User: The target is an N-acetyltransferase domain-containing protein from an alphaproteobacterium, and the chain shown may be one domain of it. The binder is a 92-residue minibinder.

Target sequence: MDEKIDLVFDPDNERAASYVRDRLSMFNSSRTGKSDYYPCYIFLKGEKSETLGGLLGYIWSDWLFISILWVDEALRGKGHATRLMDAAEDYARYRNCHSAFLDTHTWQARPFYERRGYELFATLDDFPPGHQKFFLKKRLTP

Starting binder sequence: MNLSDATILAQRDFYHKDDDGNSASLRIRVLRRGDLFYAKARMRRYELRDGEYELADDFTVIYRFDSEAEARRMAEVYEDVRGKNLFKAFLV

Predicted complex (target, then binder):
């Protein structure tokens, strides 16, 4: 006789969510042989160790994903975003990544990424309504 | 980050000048402080203005590792990517 199974909506159950994530991670690792995950966190630090900007991302499966790039408004236009991107891509090369990808929106700086050699490969319309979300990628190796 | 008390394990210096007289330099160090190791790259660019050099750009990138071998490999990657084309390594 089969067990009675319920479907339960429970947005606060972090323990169950972690269990589900871990089980999928174990399955993925068993199929690919890839389990190494590396945070890619790079910060602009002032003289008093204050955080003035940063890049957040991660490396998995020989890809760099860049999720956040931010520079304090007073420091914009001075090349810091480029320095953060360069440092992340160089770290990814150190970790033997062959490629990087990111997303950006219509109101953000898509041309900045395109000038760096990132190329559009997908678009989501109305994300949010009236705007688009763009997915861009770049090869890091020759 | 202040690494002035770190032990320098290795250092490489690169210097380039462009056709307009502007110059750029890169200093890559492998450092140890306590049980941690670092690859530190300092990049500087000078512009020639009315016969005088002016510092136009000066920044440092620091990576931290648990081993000397990792720090040395990061320094090698940085040199390979940035060391031959210093003017393309600056944020323009």
């Amino acid at each position: 006789m089969d067990e009675k199974i319920d479907l339960v909506f429970d947005p606060d159950n972090e323990r169950a969510a972690s269990y589900v994530r871990d089980r999928l991670s174990m399955f993925n690792s068993s199929r690919t042989g890839k389990s190494d995950y590396y945070p890619c966190y790079i910060f602009l630090k002032g003289e008093k160790s204050e955080t003035l900007g940063g890049l957040l991302g991660y490396i998995w499966s020989d890809w760099l994903f860049i999720s956040i790039l931010w520079v304090d408004e007073a420091l914009r236009g001075k090349g810091h975003a480029t320095r953060l991107m360069d440092a992340a891509e160089d770290y990814a090369r150190y970790r033997n990544c062959h490629s990087a990808f990111l997303d950006t929106h219509t109101w953000q700086a898509r041309p900045f990424y395109e000038r760096r050699g990132y190329e559009l490969f997908a678009t989501l319309d109305d994300f949010p309504p009236g705007h688009q979300k763009f997915f861009l990628k770049k090869r890091l190796t020759p | 980050m202040n690494l002035s008390d770190a032990t320098i394990l290795a250092q490489r210096d690169f210097y380039h000048k462009d056709d307009d007289g502007n110059s750029a330099s890169l200093r890559i160090r492998v450092l140890r402080r306590g049980d941690l190791f670092y690859a530190k790259a300092r990049m500087r660019r000078y512009e020639l203005r009315d016969g005088e050099y002016e510092l136009a750009d000066d920044f440092t990138v620091i990576y931290r590792f648990d081993s000397e071998a990792e720090a040395r490999r990061m320094a090698e990657v940085y040199e390979d990517v940035r060391g031959k084309n210093l003017f393309k390594a600056f944020l323009v």

How does the starting design sit on the target?

Model: It lays one strand and one helix against the target's helices, mostly between R83 and R95. From strand 4, the binder's D57 forms a salt bridge with the target's R83, F59 lies against that same arginine, Y63 meets A87 and Y91, and F65 meets Y94. From helix 1, the binder's R73, M74 and V77 gather around the target's Y94, while R82 pairs with the acidic D86 and D90. All of this is modelled: the structures are computed, and each change in binding is read from how a structure prediction model scores the interface, not from an experiment.

User: Start with R73, on helix 1 of the binder. If we swap in the R73M variant, does the binder hold onto the target any differently?

Model: Yes, it is predicted to lose hold, so the starting design remains the template. The template's R73 hydrogen-bonds to the backbone of the target's Y94 and rests on that residue, with the target's R95, a like charge, nearby. M73 still rests on Y94 but cannot make the hydrogen bond, which probably matters more than relief from the neighbouring charge.

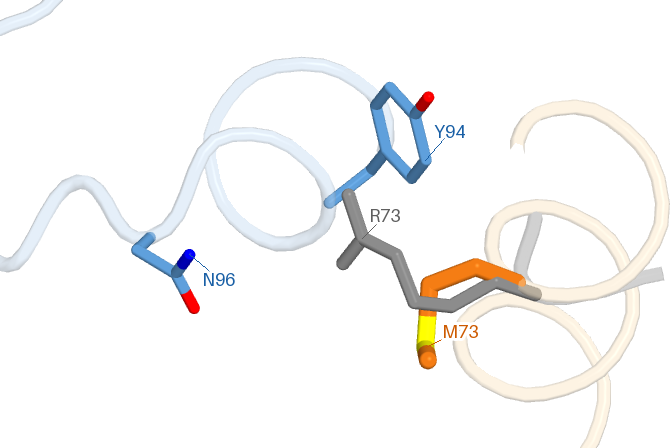
R73M on the binder, with the old side chain in gray, the new one in orange and the target's Y94 and N96 in blue. Dashes in these pictures mark polar contacts in a single prediction; the text goes by what most predictions agree on, which may be fewer bonds.

User: Next, Y78V/A89S, with one substitution on helix 1 and one on helix 2. Where does this variant land relative to the template?

Model: Above it, by the model's prediction, so Y78V/A89S becomes the new template. The contacts don't readily explain the gain. Y78 only grazes the target's D90, and V78 has no lasting contact; S89 touches D86 as lightly as A89 does. Elsewhere, the binder's Y63 loses its contact with the target's A87, and R73 no longer sits close to R95. Easing that like-charge pair may help, but the two substitutions arrive together and neither can claim the credit.

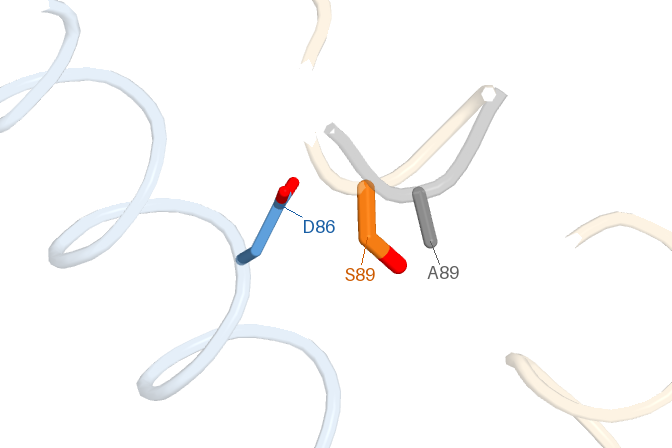
A89S on the binder, shown with the target's D86.

User: Now F59Y/R82Y, on strand 4 and helix 1. Is complex formation with the target favoured or disfavoured?

Model: Disfavoured, according to the prediction, and the template stays as it is. Y59 keeps F59's place against the target's R83. The larger change is at 82, where the arginine forms salt bridges with the target's D86 and D90, while Y82 has only a hydrogen bond and contact with D90. Losing a positive charge beside two acids is a plausible cost, though this variant alone can't say which substitution does the harm.

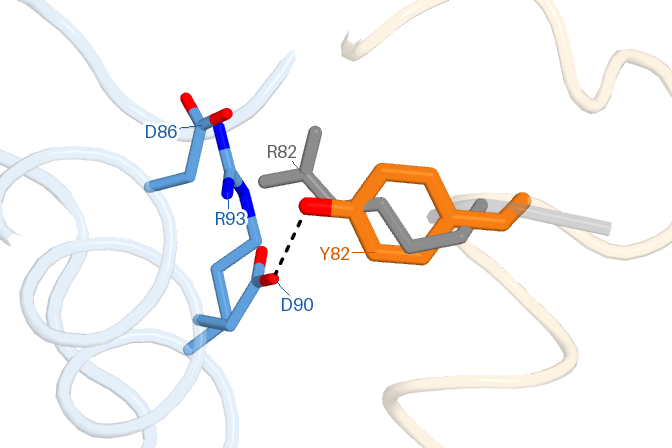
R82Y on the binder, shown with the target's D86, D90 and R93.

User: What about R12K, on strand 1? Does the binder hold on any differently?

Model: Not really; predicted binding is about the same, and the template is unchanged. Neither R12 nor K12 has a lasting contact with the target, and the positive charge is kept, so little change is unsurprising.

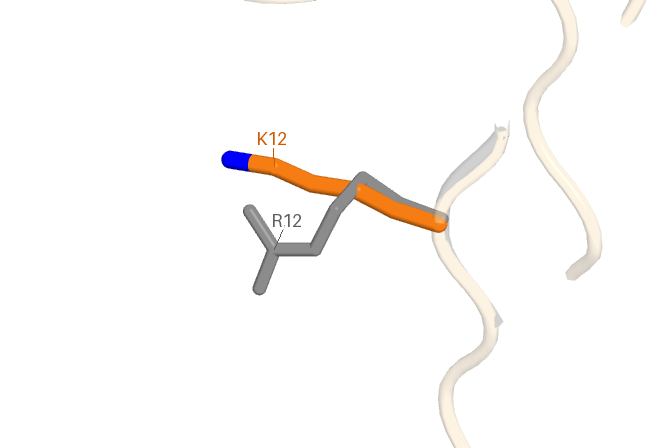
R12K on the binder, where no target residue is close enough to be drawn.

User: Take R73M together with L91F, which lies in the loop at the binder's C-terminal end. Where does the R73M/L91F variant land?

Model: Below the template, the model predicts, so nothing is carried forward. M73 again touches the target's Y94 without R73's hydrogen bond to its backbone. L91 only brushes the target's T82, and F91 has no lasting contact at all. The drop fits what R73M does alone, but the share due to L91F can't be separated.

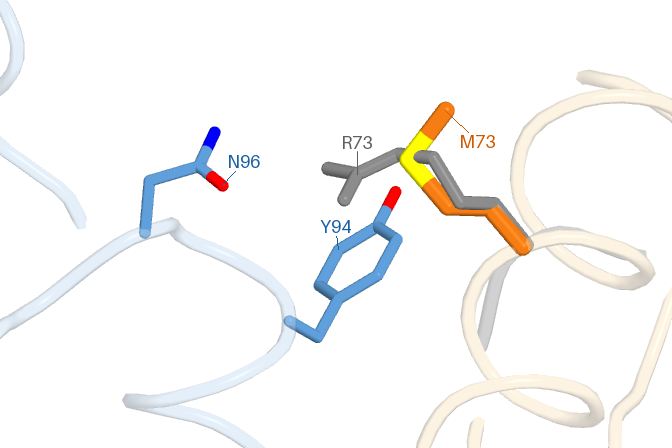
R73M on the binder in the R73M/L91F variant, shown with the target's Y94 and N96.

User: V81 is on helix 1, beside R82. Is complex formation favoured or disfavoured by V81S?

Model: Favoured, in the prediction, and V81S joins the template. V81 lightly touches the target's D90 and R93, whereas S81 hydrogen-bonds to D90. A small polar side chain probably suits that acid better than a greasy one. Nearby, the binder's Y63 now meets the target's A87, V77 reaches D90, and R82 gains a hydrogen bond to the backbone of D86. R73 loses its hydrogen bond to the backbone of Y94, so that bond is evidently not indispensable.

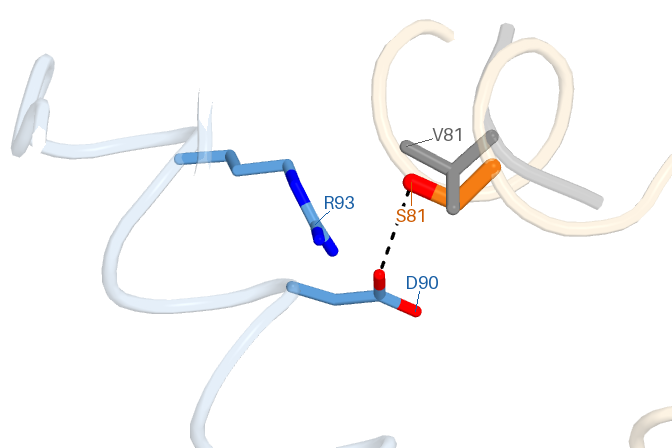
V81S on the binder, shown with the target's D90 and R93.

User: With that template, try R42H/A56S, on strands 3 and 4. Does the binder keep its hold?

Model: It is predicted to lose some of it, and the template stays. Neither R42 nor H42 touches the target, and S56 merely grazes R83, which A56 doesn't reach. The clearer changes are at the binder's C-terminal end. There, the template's L91 makes a backbone hydrogen bond to the target's T82, and V92 sits against G77 and K78; this variant loses all of that, although R73 regains its bond to the backbone of Y94. Those losses fit the drop, but don't show which substitution is responsible.

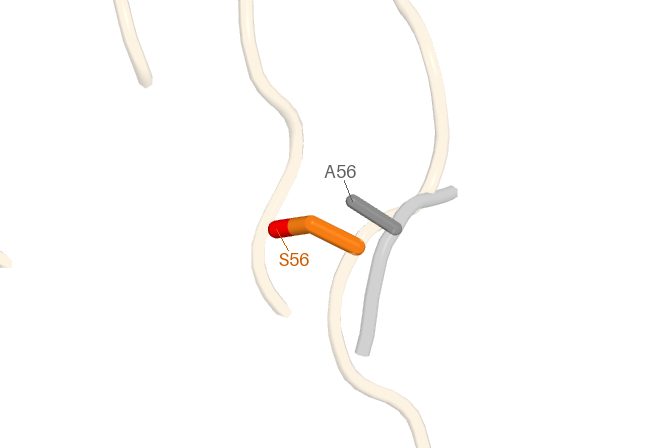
A56S in the R42H/A56S variant, with the old binder laid onto the new pose and no target residue close enough to be drawn.

User: Where does M74N, in the middle of the helix 1 contact surface, land relative to the template?

Model: Far below it, by prediction, so M74 is kept. M74 lies against the target's D90, Y91 and Y94. For N74 the model settles on no dependable placement, so its new contacts can't be read. Asparagine is shorter and more polar, and is probably a poor replacement beside two tyrosines.

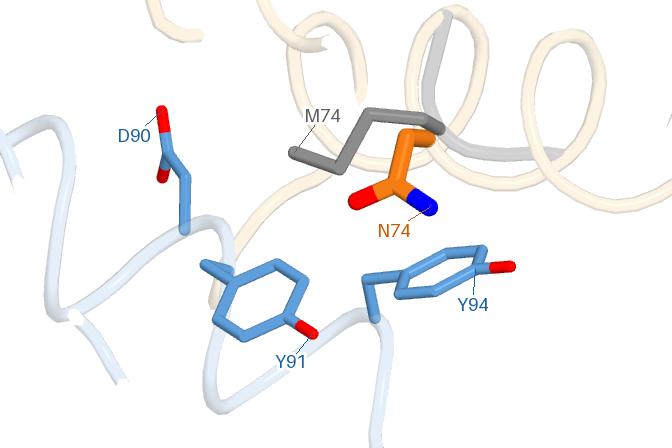
M74N on the binder, laid onto the earlier design's pose and shown with the target's D90, Y91 and Y94.

User: N85K/L86G changes the loop after helix 1 and the start of helix 2. Is complex formation favoured or disfavoured?

Model: Disfavoured, the model predicts, and the template holds. None of the old or new side chains has a lasting contact with the target. What disappears is again at the C-terminal end: L91's backbone hydrogen bond to the target's T82, and V92's contacts with G77 and K78. The contacts don't reveal how these substitutions bring that about, or which one matters.

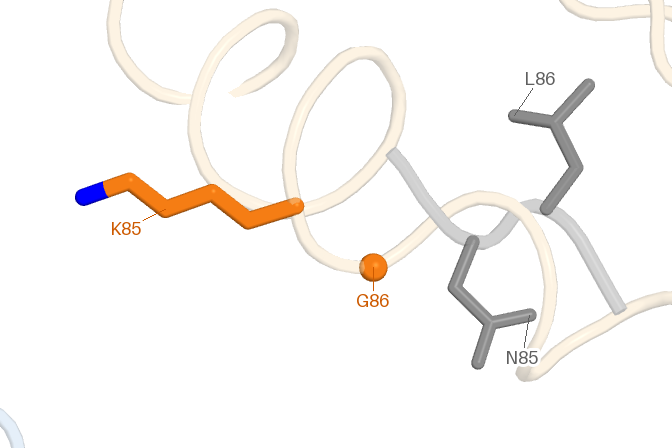
N85K and L86G on the binder, with the old binder laid onto the new pose and no target residue close enough to be drawn.

User: Now F59Y by itself. Does that change the binder's hold?

Model: Yes, predicted binding weakens, so F59 stays in the template. Y59 rests on the target's R83 just as F59 does, but its added hydroxyl finds no partner there, which may be a small polar penalty. V92 also loses its contacts with the target's G77 and K78, while R73 regains its hydrogen bond to the backbone of Y94. This bears on F59Y/R82Y too: F59Y is unfavourable without any help, so that earlier result says little about R82Y.

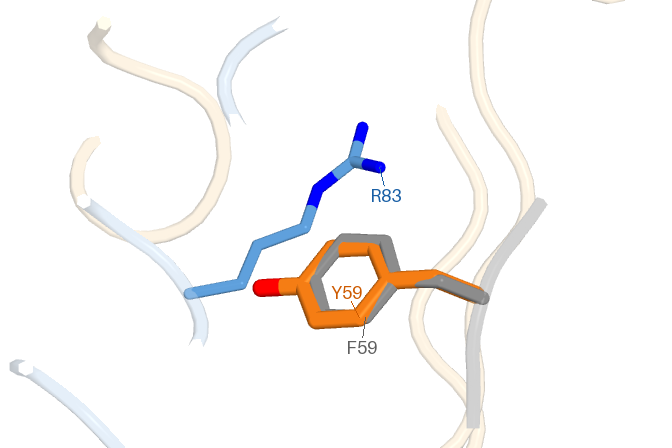
F59Y on the binder, shown with the target's R83.

User: And A56S by itself, on strand 4: where does it land?

Model: Below the template, in the model's estimate, so A56 is retained. Neither A56 nor S56 has a lasting contact with the target. The binder's L91 and V92 lose their contacts with the target's T82, G77 and K78, and R73 moves close to R95, a like charge that may add to the cost. A56S is therefore enough to lower the prediction without R42H.

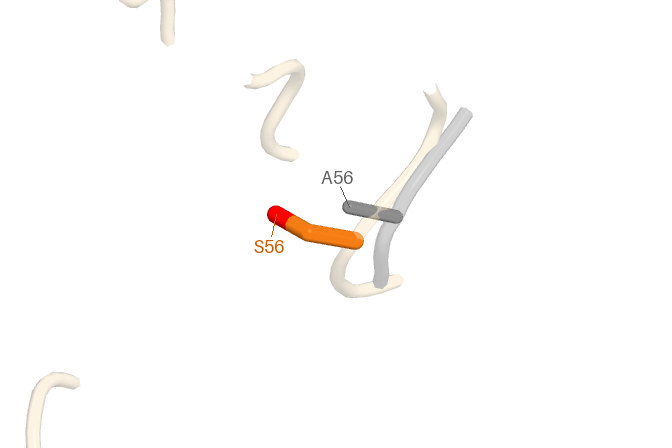
A56S on the binder, where no target residue is close enough to be drawn.

User: R82 on helix 1 faces the target's acids. Is complex formation favoured or disfavoured by R82L?

Model: Strongly disfavoured, by prediction, and R82 stays. The arginine forms salt bridges with the target's D86 and D90, hydrogen-bonds to the backbone of D86 and lies against it, despite the like charge of R93 nearby. L82 keeps no lasting contact. The binder's K88 does pick up a salt bridge with D86, and R73 regains its bond to the backbone of Y94, but V92 loses G77 and K78. An uncharged side chain is likely a poor match for two acids.

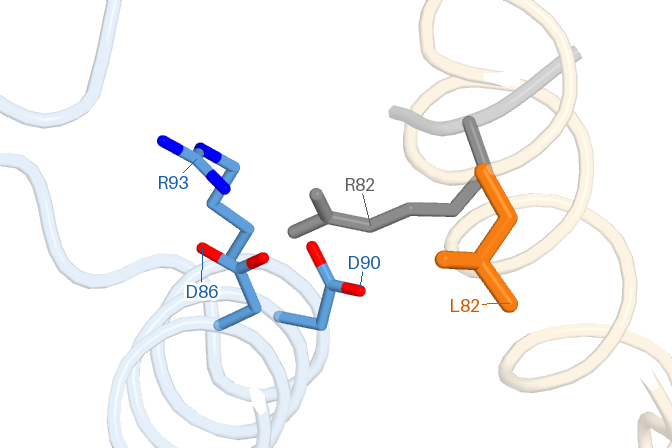
R82L on the binder, shown with the target's D86, D90 and R93.

User: R45N sits on strand 3, away from the target. Does the binder hold on any differently?

Model: Yes, it is expected to hold less well, so the template is unchanged. Neither R45 nor N45 touches the target, yet L91 and V92 lose their contacts with T82, G77 and K78, and R73 comes close to the target's R95. Those shifts fit a weaker interface, but the contacts don't show how a distant substitution causes them.

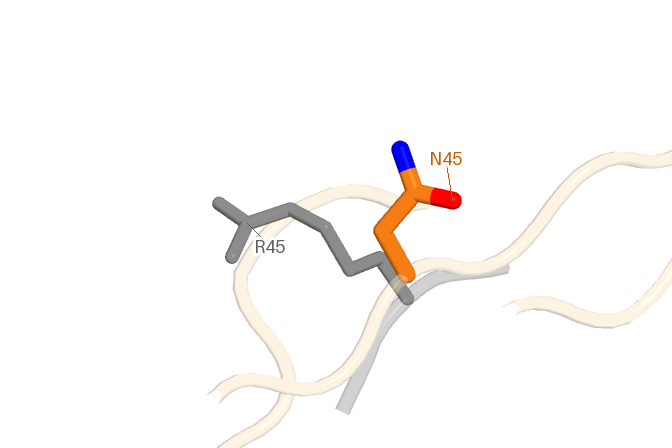
R45N on the binder, where no target residue is close enough to be drawn.

User: Where does N2D/R32K land, with one substitution near the N-terminus and one on strand 2?

Model: On par with the template, as modelled, so the template stays. None of these side chains, old or new, has a lasting contact with the target, and no contact elsewhere changes.

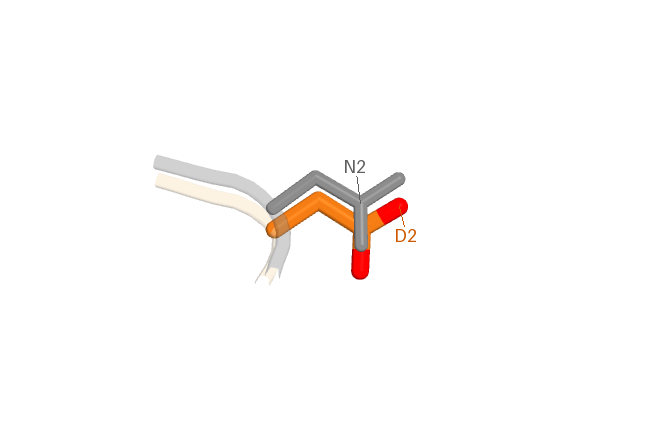
N2D on the binder in the N2D/R32K variant, where no target residue is close enough to be drawn.

User: Y63L/F65V trims two aromatics on strand 4. Is complex formation favoured or disfavoured?

Model: Strongly disfavoured, in the prediction, and both aromatics stay. Y63 hydrogen-bonds to the backbone of the target's A87 and rests on A87 and Y91, while F65 rests on Y94. The model offers no trustworthy placement for L63 or V65. Smaller side chains without aromatic rings probably fill this surface less well, and L63 cannot make tyrosine's hydrogen bond. The two losses aren't separated.

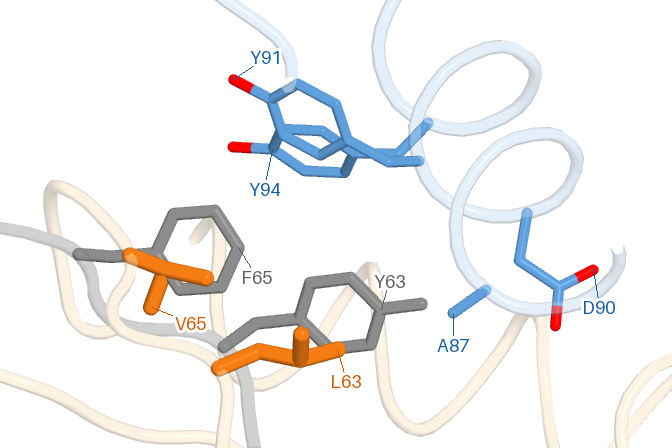
Y63L and F65V on the binder, laid onto the earlier design's pose and shown with the target's A87, D90, Y91 and Y94.

User: And M43Q, on strand 3: does the hold change?

Model: Yes, the model predicts a weaker hold, and the template is kept. Neither M43 nor Q43 touches the target. However, R82 loses its hydrogen bond to the backbone of the target's D86, and L91 loses its backbone hydrogen bond to T82. Those losses fit the drop, though their link to a polar side chain at 43 remains unclear.

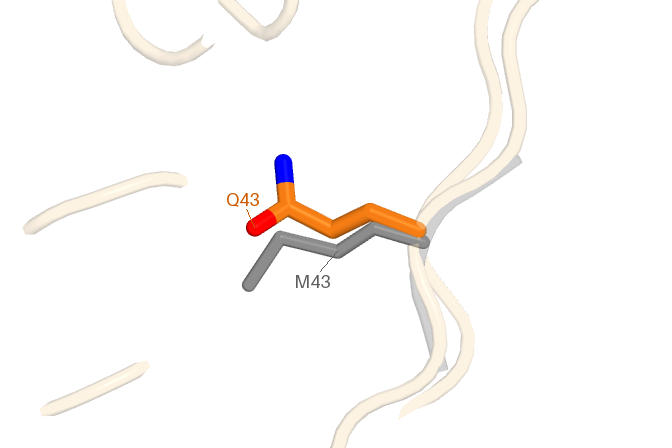
M43Q on the binder, where no target residue is close enough to be drawn.

User: Which design stands as the overall best?

Model: The template formed by V81S, which is the starting design plus Y78V, A89S and V81S. It is predicted to bind better than the start; whether it really binds is unknown.

Final binder sequence: MNLSDATILAQRDFYHKDDDGNSASLRIRVLRRGDLFYAKARMRRYELRDGEYELADDFTVIYRFDSEAEARRMAEVVEDSRGKNLFKSFLV

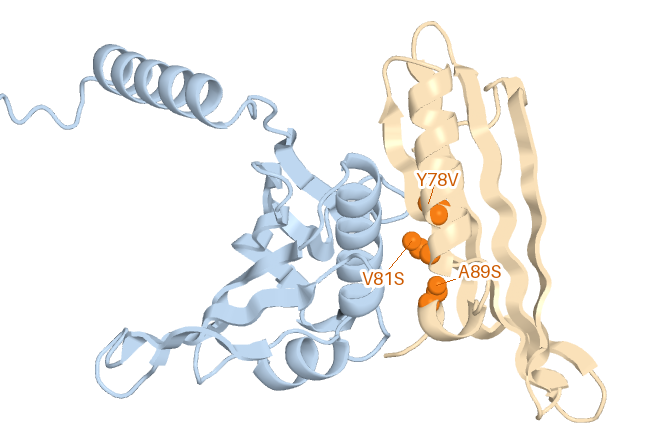
The whole final complex, with the target in pale blue, the binder in pale orange and the side chains that differ from the start as orange spheres.

User: So what does this target want from a binder?

Model: The predictions favor a positive charge facing the target's D86 and D90. Arginine at 82 does this, and leucine there is far worse. Beside it, a small hydroxyl at 81 is preferred to valine, probably because it can hydrogen-bond to D90.

Around the target's A87, Y91 and Y94, they favor large side chains: Y63 and F65 on the strand and M74 on the helix. Asparagine at 74 is very costly, and so is shrinking 63 and 65 together, though the share of each is unknown. At 59, against the target's R83, phenylalanine is preferred to tyrosine. At 73, arginine is preferred to methionine, even though its hydrogen bond to the backbone of Y94 comes and goes. D57's salt bridge with R83 and V77's contacts with D90, R93 and Y94 look useful, but neither position is varied.

The binder's C-terminal end also deserves care. Several weaker variants lose the contacts of L91 or V92 with the target's T82, G77 and K78, which is an association and not proof of cause. Nor is distance from the target a guarantee of safety: A56S, R45N and M43Q all lower the prediction without a lasting contact of their own, while R12K and N2D/R32K leave it about the same. The things to avoid are losing the charge at 82, putting a polar side chain at 74, trimming the strand's aromatics, and assuming that a residue out of contact is free to change.